User: What surface does this 77-residue minibinder cover on its target, 2-C-methyl-D-erythritol 4-phosphate cytidylyltransferase from a Planctomycetota bacterium?

Target: MTADTAAVLVAAGQGRRMGGMNKALLRLGGRPVLEYSLRTLRESPSIGRILLVMNAFDLERLAAEWQTDPMTLGADEVVAGGEERWLSSRNGCEAAAKSALPYLLVHDAARPLLQAKDLESVLAAARKSGAALAAEPLSDTLKQSCSDTRVQSTVPREGLWRAQTPQVARMQWMLQAFSSWNTATDGLPTDESMMLERIGHPPELVPCQGPNFKITLPRDLLLAEALMRDSAVVDFGS

Starting binder: PERLRIRGPYSLDYRDEETGERRTARFVVIERRDDDRIEISISALYGGELYSVDEAARISNSEVRRAFERLAREVLR

Folding the sequences together gives this model.
């Protein structure tokens, strides 16, 4: 099968001016977090081009501290990030459009545990319906607040999902989603699927069989370390 | 969007003047390409911190500072 998908790996962290380490450069099992996502994408026969989105400061740190570079780790090209995640994603997607591949995939570098089988499930769904995203059904009760700390109501969770990445769509749909978005009227988009919804291409939800959480807190990194020590990746809900 | 490429890292082994321990400094050159424009920047990783050329005077080890400044001159012409 000929590769049909260009992948954008978003590794542009928050501004370094405000502090904090880019999660994509944290140590996980002796390697930078982003390496795991790059490997999974590189090893997929469906992926024909990989664009890494990373700011220059973090790229300098990757090169100097880890003595590696994105091309060695599997990227085909590096583009600079923007000030917001959606702008970083847009930069990568615009660069990926040159590949002329029929599908565009966006993935967060801070989701290092994505399994190959789950990647291929999202791709298969996108081929069938035109757009799909990795997602997980909600398991906790949700509360709506009416003030900072007072419950207003319980939100019914039936039909609610946690959105994850990869998020995949036909190339033309993804590019249209970015070009049609107007932050003055629509606000900041949370993800690619939100923009696809607005242009009438709501994506299919695809549950992952393996862990696919985003590393956002120190405990997430500890959990990722623990899961990697198990020779079999834990199946959380099949 | 601005495309980035790495040249390096280039390594310099030096002696820490306070402890006598051998350590390594690393220098990284980044090409930044935006349409027809190419910009080059260089950074030094020294003591766990990154320094730009403008910050070179803050690199306390003279051997590291001079090597960094030399590389910068060669790269930036």
């Amino acid at each position: 099968m000929t590769a049909d998908t260009a992948a954008v790996l978003v590794a542009a962290g928050q501004g370094r001016r405000m502090g904090g380490m880019n999660k994509a450069l944290l140590r996980l099992g002796g390697r930078p977090v982003l390496e795991y996502s790059l490997r999974t994408l590189r090893e997929s026969p469906s992926i024909g081009r990989i664009l890494l989105v990373m700011n220059a400061f973090d790229l300098e740190r990757l090169a100097a501290e880890w003595q590696t570079d994105p091309m060695t780790l599997g990227a085909d090209e590096v583009v600079a990030g923007g000030e917001e995640r959606w702008l970083s994603s847009r930069n990568g997607c615009e660069a990926a459009a040159k590949s002329a591949l029929p599908y565009l995939l966006v993935h967060d570098a801070a989701r290092p545990l994505l399994q190959a089988k789950d990647l291929e499930s999202v791709l298969a769904a996108a081929r069938k319906s035109g757009a799909a995203l990795a997602a997980e059904p909600l398991s906790d009760t949700l509360k709506q607040s009416c003030s900072d700390t007072r419950v207003q109501s319980t939100v019914p969770r039936e039909g609610l999902w946690r959105a994850q990445t990869p998020q995949v769509a036909r190339m033309q749909w993804m590019l249209q989603a970015f070009s049609s978005w107007n932050t003055a009227t629509d606000g900041l988009p949370t993800d690619e699927s939100m923009m696809l919804e607005r242009i009438g291409h709501p994506p299919e939800l695809v549950p992952c069989q393996g862990p696919n959480f985003k590393i956002t807190l120190p405990r997430d990194l500890l959990l990722a370390e623990a899961l990697m020590r198990d020779s079999a990746v834990v199946d959380f809900g099949s | 969007p601005e495309r980035l490429r790495i040249r390096g890292p280039y390594s310099l082994d030096y002696r820490d003047e306070e402890t006598g321990e051998r350590r390594t400094a690393r220098f990284v050159v980044i090409e930044r390409r935006d349409d027809d424009r190419i910009e080059i920047s260089i950074s030094a990783l020294y003591g766990g911190e990154l320094y730009s050329v403008d910050e070179a005077a803050r690199i306390s080890n003279s051997e590291v500072r001079r090597a960094f400044e030399r590389l910068a001159r060669e790269v930036l012409r």

Expert: It covers an exposed strand edge and the neighboring helices. The binder's first strand pairs with the target backbone at Val78 and Ala80, while its sheet lies across the target helix running from Ala56 to Glu65. All structures and binding outcomes here are computed, not measured.

User: The first trial is Leu50Ala, in the binder's fifth strand, where leucine rests against target Phe57 and Arg61. In short, what is the expected effect?

Expert: It is expected to diminish binding. The variant has no reliable pose, but alanine is probably too short to cover the phenylalanine ring and the arginine's hydrocarbon stem. The starting design remains the reference, meaning the best so far.

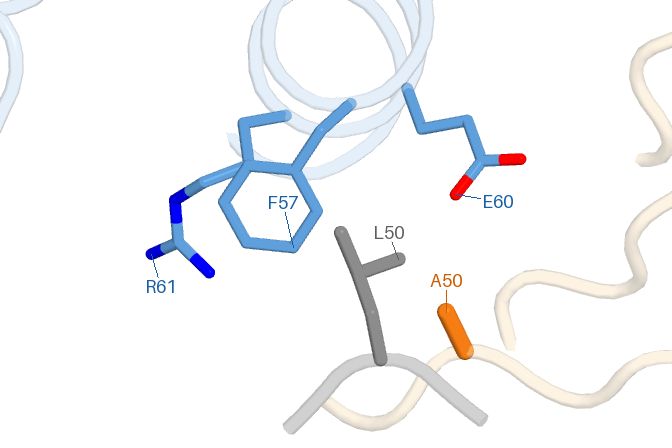
Leu50Ala, with the old side chain gray, the new one orange, and target Phe57, Glu60 and Arg61 blue. Here and below, any dashes link polar atoms that lie close in one sampled model; the description keeps to bonds found in a majority of the models.

User: Binder Pro1 touches target Asn91. True or false: Pro1Met makes a weaker binder.

Expert: False, it is predicted to bind far more strongly. Methionine keeps that contact and adds target Val79, Glu94 and Ala95. Its flexible, nonpolar side chain seems to fill a space between strand and helix that proline cannot reach. This becomes the reference.

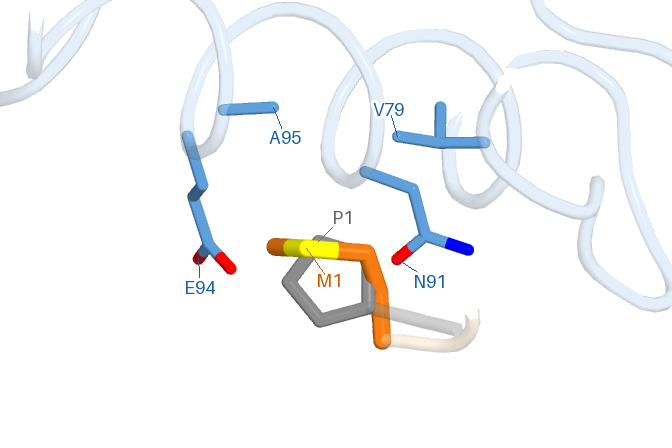
Pro1Met beside target Val79, Asn91, Glu94 and Ala95.

User: True or false: Met1Lys, replacing that methionine between the target's strand and helix, would boost affinity.

Expert: False; predicted affinity drops sharply, and the binder's placement becomes uncertain. Lysine has similar reach, so its charge is the likely problem, next to the target's nonpolar Val79 and Ala95. Methionine stays.

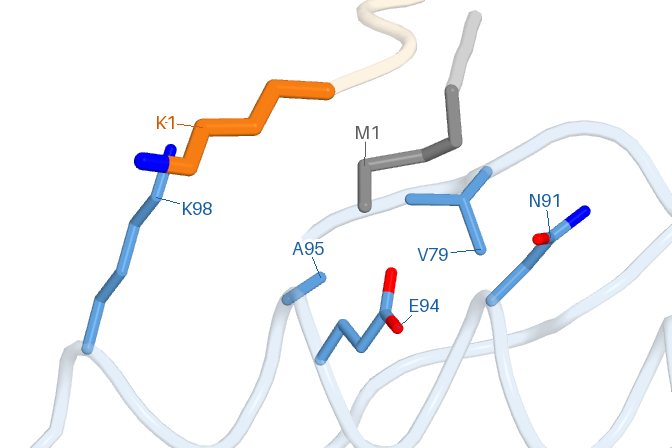
Met1Lys laid onto the earlier pose, with target Val79, Asn91, Glu94, Ala95 and Lys98.

User: Binder Ser43, in the fourth strand, hydrogen-bonds to target Glu60, and binder Glu55, in a loop, forms a salt bridge with target Arg17. Does Ser43Asn/Glu55Leu do anything to binding at all?

Expert: Yes, it greatly weakens modelled binding, leaving no dependable pose. Asparagine may fit poorly where serine sits, and leucine cannot form a salt bridge, but the two effects cannot be separated. Neither mutation is kept.

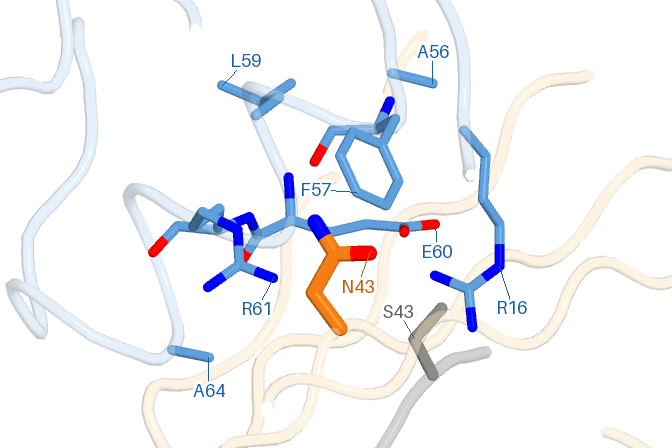
Ser43Asn laid onto the earlier pose, with target residues including Phe57, Glu60 and Arg61.

User: Binder Arg32, in the third strand, pairs with target Glu60 in the starting design but only grazes target Ala56 in the reference. Does Arg32Thr make the association less stable?

Expert: Yes, the computed association is less stable, so arginine stays. Threonine makes no lasting target contact. Losing so faint a touch explains little, though a positive charge near target Glu60 may help.

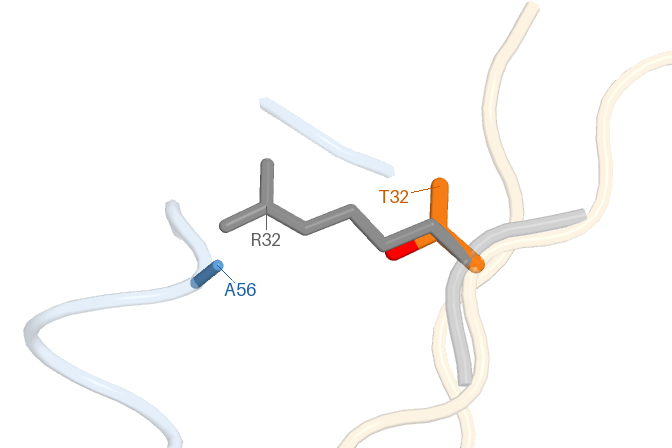
Arg32Thr beside target Ala56.

User: Binder Leu4, in the first strand, nestles among target Ala56, Leu59, Val78 and Ala80, bonding backbone to backbone with Val78. Binder Ser52, in a loop, has no steady partner. Briefly, what should Leu4Tyr/Ser52Tyr do?

Expert: It is expected to diminish binding severely, and the reference stands. No clear pose emerges. Tyrosine may be too bulky for the leucine's niche, although the loop mutation could contribute.

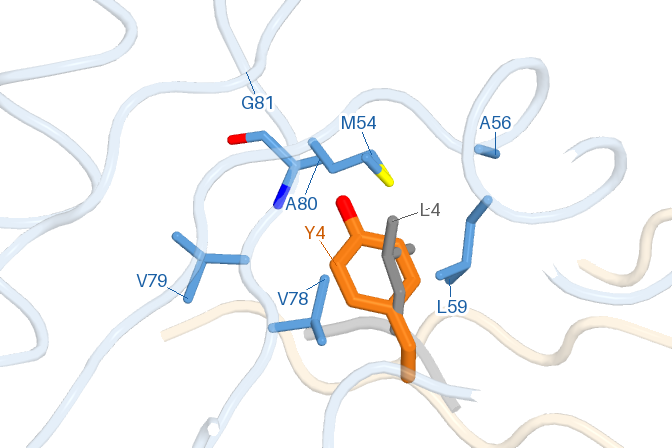
Leu4Tyr laid onto the earlier pose, with target residues including Ala56, Leu59, Val78 and Ala80.

User: Gly48, in a binder loop, just brushes target Arg61 and Glu65. True or false: Gly48Ala weakens binding.

Expert: True, predicted binding becomes much weaker, with no trustworthy pose. The contacts do not explain this; the loop may need a backbone shape that only glycine adopts easily. Glycine is retained.

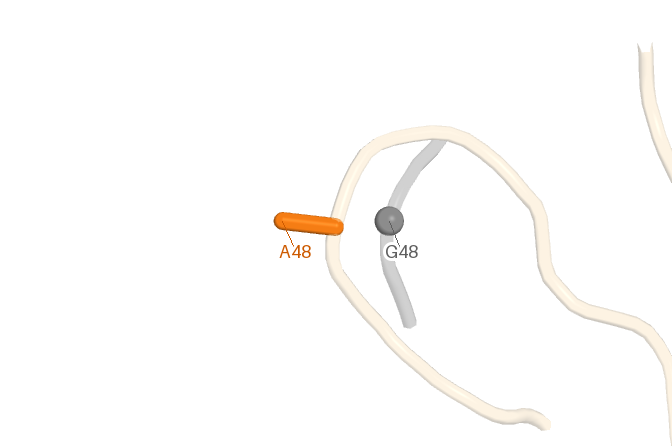
Gly48Ala, with no target residue close enough to be drawn.

User: Arg3, in the binder's first strand, forms a salt bridge with target Glu77 but lies near the like charge of target Lys98. True or false: Arg3Tyr would raise affinity.

Expert: False; computed affinity falls steeply, and the variant cannot be placed with confidence. The salt bridge probably outweighs any repulsion from the lysine, so arginine stays.

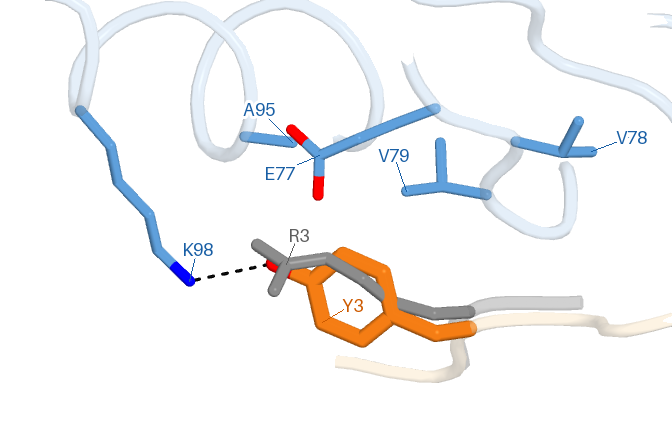
Arg3Tyr beside target Glu77, Val78, Val79, Ala95 and Lys98.

User: Arg26, in the binder's third strand, leans on target Gln67 and hydrogen-bonds to it. Does Arg26Ser affect binding at all?

Expert: Yes, it is predicted to weaken it greatly. The new contacts are uncertain, but serine is probably too short to reach the glutamine. The reference is unchanged.

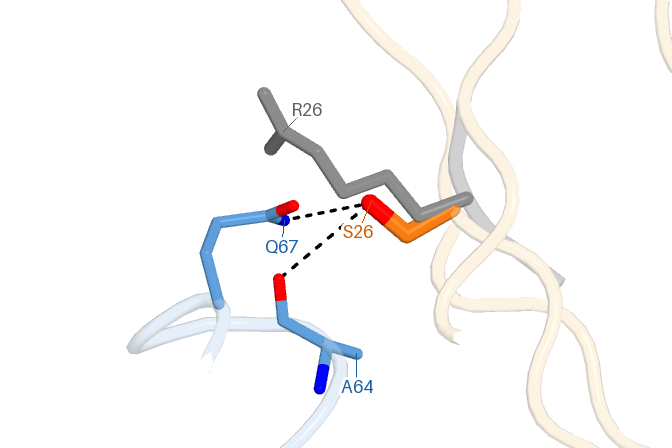
Arg26Ser beside target Ala64 and Gln67.

User: Arg3His replaces the binder's salt-bridge partner for target Glu77. Does it make the association less stable?

Expert: Yes, the modelled association is less stable, though the loss is smaller than with tyrosine. Histidine hydrogen-bonds to target Glu77 and rests on target Val79. Being mostly uncharged, it likely replaces only part of arginine's attraction, and it is not kept.

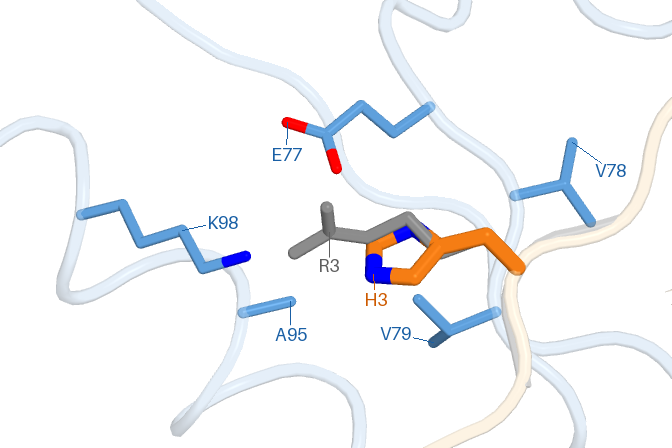
Arg3His beside target Glu77, Val78, Val79, Ala95 and Lys98.

User: Leu4Tyr/Ser52Asp changes the binder leucine lodged by target Leu59 and Val78, along with the loop serine that lacks a steady contact. What is the expected effect, in brief?

Expert: Binding is expected to diminish greatly, with no settled pose, so both mutations are dropped. A large loss with two different residues at binder position 52 points toward the shared Tyr4, without isolating it.

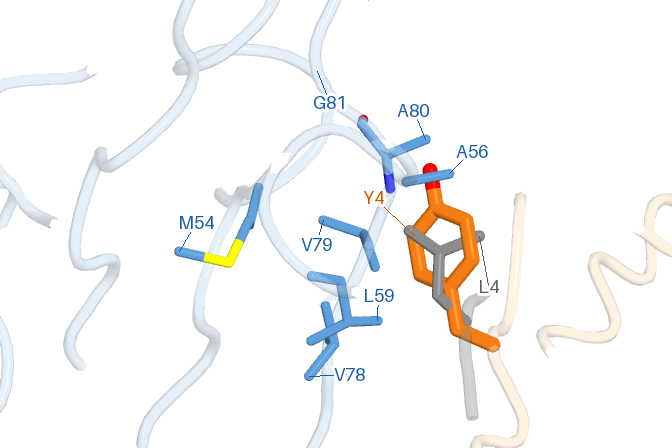
Leu4Tyr laid onto the earlier pose, with target residues including Met54, Leu59, Val78 and Ala80.

User: Leu4Phe/Glu55Asp alters the same leucine and the binder glutamate that pairs with target Arg17. True or false: this makes a weaker binder.

Expert: True, it is predicted to be far weaker, and its placement is unreliable. A ring may crowd the niche even without tyrosine's hydroxyl, but the shorter aspartate could also strain the salt bridge. Neither is carried forward.

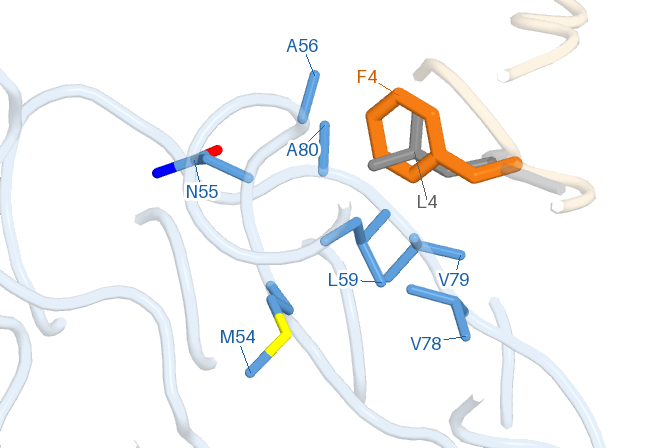
Leu4Phe among target residues including Ala56, Leu59, Val78 and Ala80.

User: Binder Ile30, in the third strand, sits against target Leu59 and Glu60, while binder Ile40, in the fourth, has no consistent target contact. True or false: Ile30Leu/Ile40Leu would boost affinity.

Expert: True, predicted affinity goes up, and this becomes the reference. Binder Leu30 touches target Ala56 and Glu60, while binder Leu40 has no steady partner. Binder Ile6, Val28 and Leu50 also gain contact with target Glu60, and Ile6 loses target Asp69. The sheet may settle more snugly on the helix, but neither mutation can take sole credit.

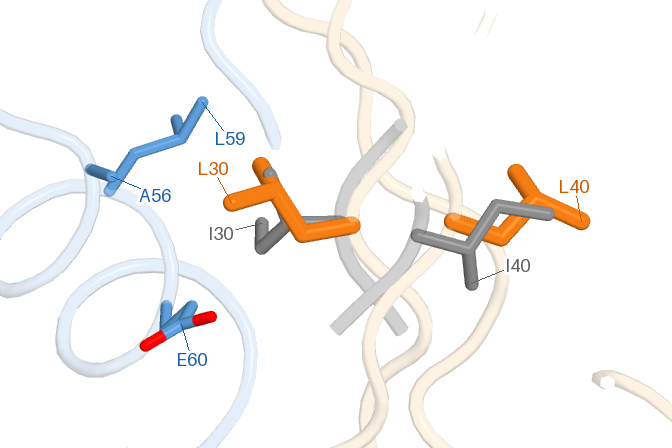
Ile30Leu/Ile40Leu with target Ala56, Leu59 and Glu60.

User: Leu4Trp changes only the binder leucine held among target Ala56, Leu59, Val78 and Ala80. Does it do anything to binding?

Expert: Yes, it greatly weakens computed binding. Tryptophan still touches target Ala56 and Leu59 but loses Val78 and Ala80, along with the backbone bond. Binder Ser41 gains a hydrogen bond to target Glu60 and binder Ser43 presses against it, yet binder Met1 loses target Val79, Glu94 and Ala95. The ring probably pries the first strand away, which would also fit the tyrosine and phenylalanine trials. Leucine stays.

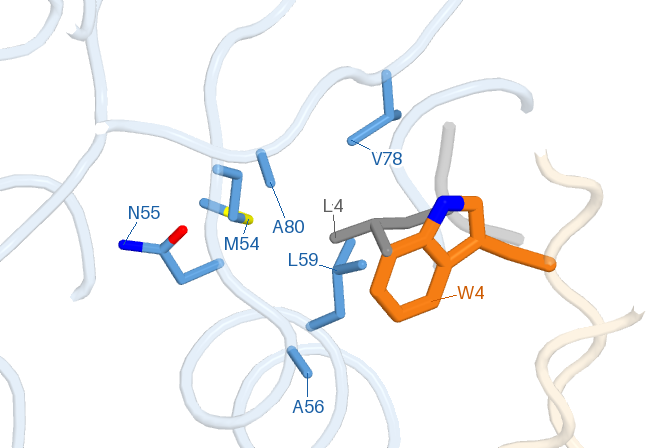
Leu4Trp among target residues including Ala56, Leu59, Val78 and Ala80.

User: Arg23, in the binder's third strand, makes no sustained contact with the target. Does Arg23Lys make the association less stable?

Expert: No, the association is predicted to become more stable, and the mutation joins the reference. Lysine has no steady target partner either, so the contacts do not explain the gain.

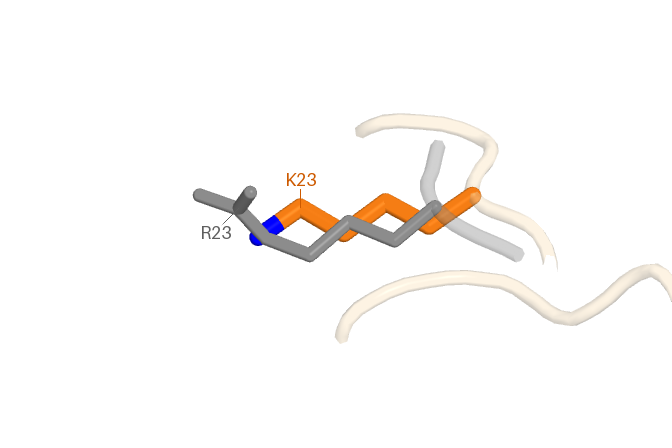
Arg23Lys, with no target residue close enough to be drawn.

User: Which design is best overall?

Expert: The one carrying Pro1Met/Arg23Lys/Ile30Leu/Ile40Leu. It is predicted to bind far better than the starting design, with a confidently modelled interface.

Final binder: MERLRIRGPYSLDYRDEETGERKTARFVVLERRDDDRIELSISALYGGELYSVDEAARISNSEVRRAFERLAREVLR

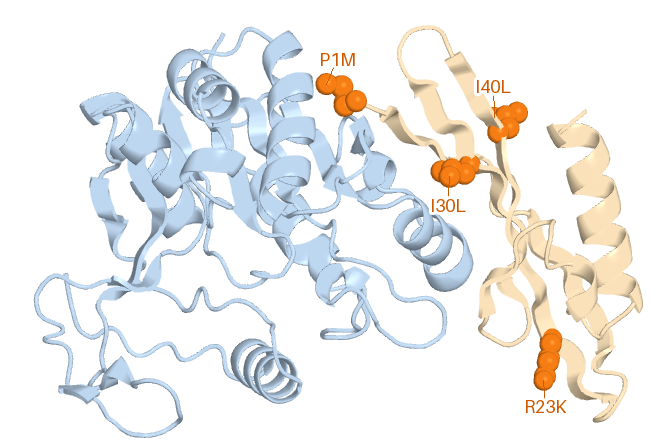
The final complex, with the target pale blue, the binder pale orange, and side chains that differ from the start as orange spheres.

User: What does this target want from a binder?

Expert: The predictions favor a closely paired first strand, with binder Glu2 and Leu4 bonding to the backbone of target Ala80 and Val78. They prefer a long, nonpolar methionine at binder position 1, a positive arginine at 3 facing target Glu77, and leucine at 4.

Over the target helix, they favor an aliphatic face made of binder Ile6, Val28, Leu30, Leu45 and Leu50, though positions 6, 28 and 45 are untested. Hydrogen bonds run from binder Arg26 to target Gln67 and from binder Ser43 to target Glu60. Binder Lys23, Arg32 and Gly48 are preferred for less evident reasons.

They argue against lysine at binder position 1, aromatic rings at 4, losing the charge at 3, and shortening the side chains at 26 or 50.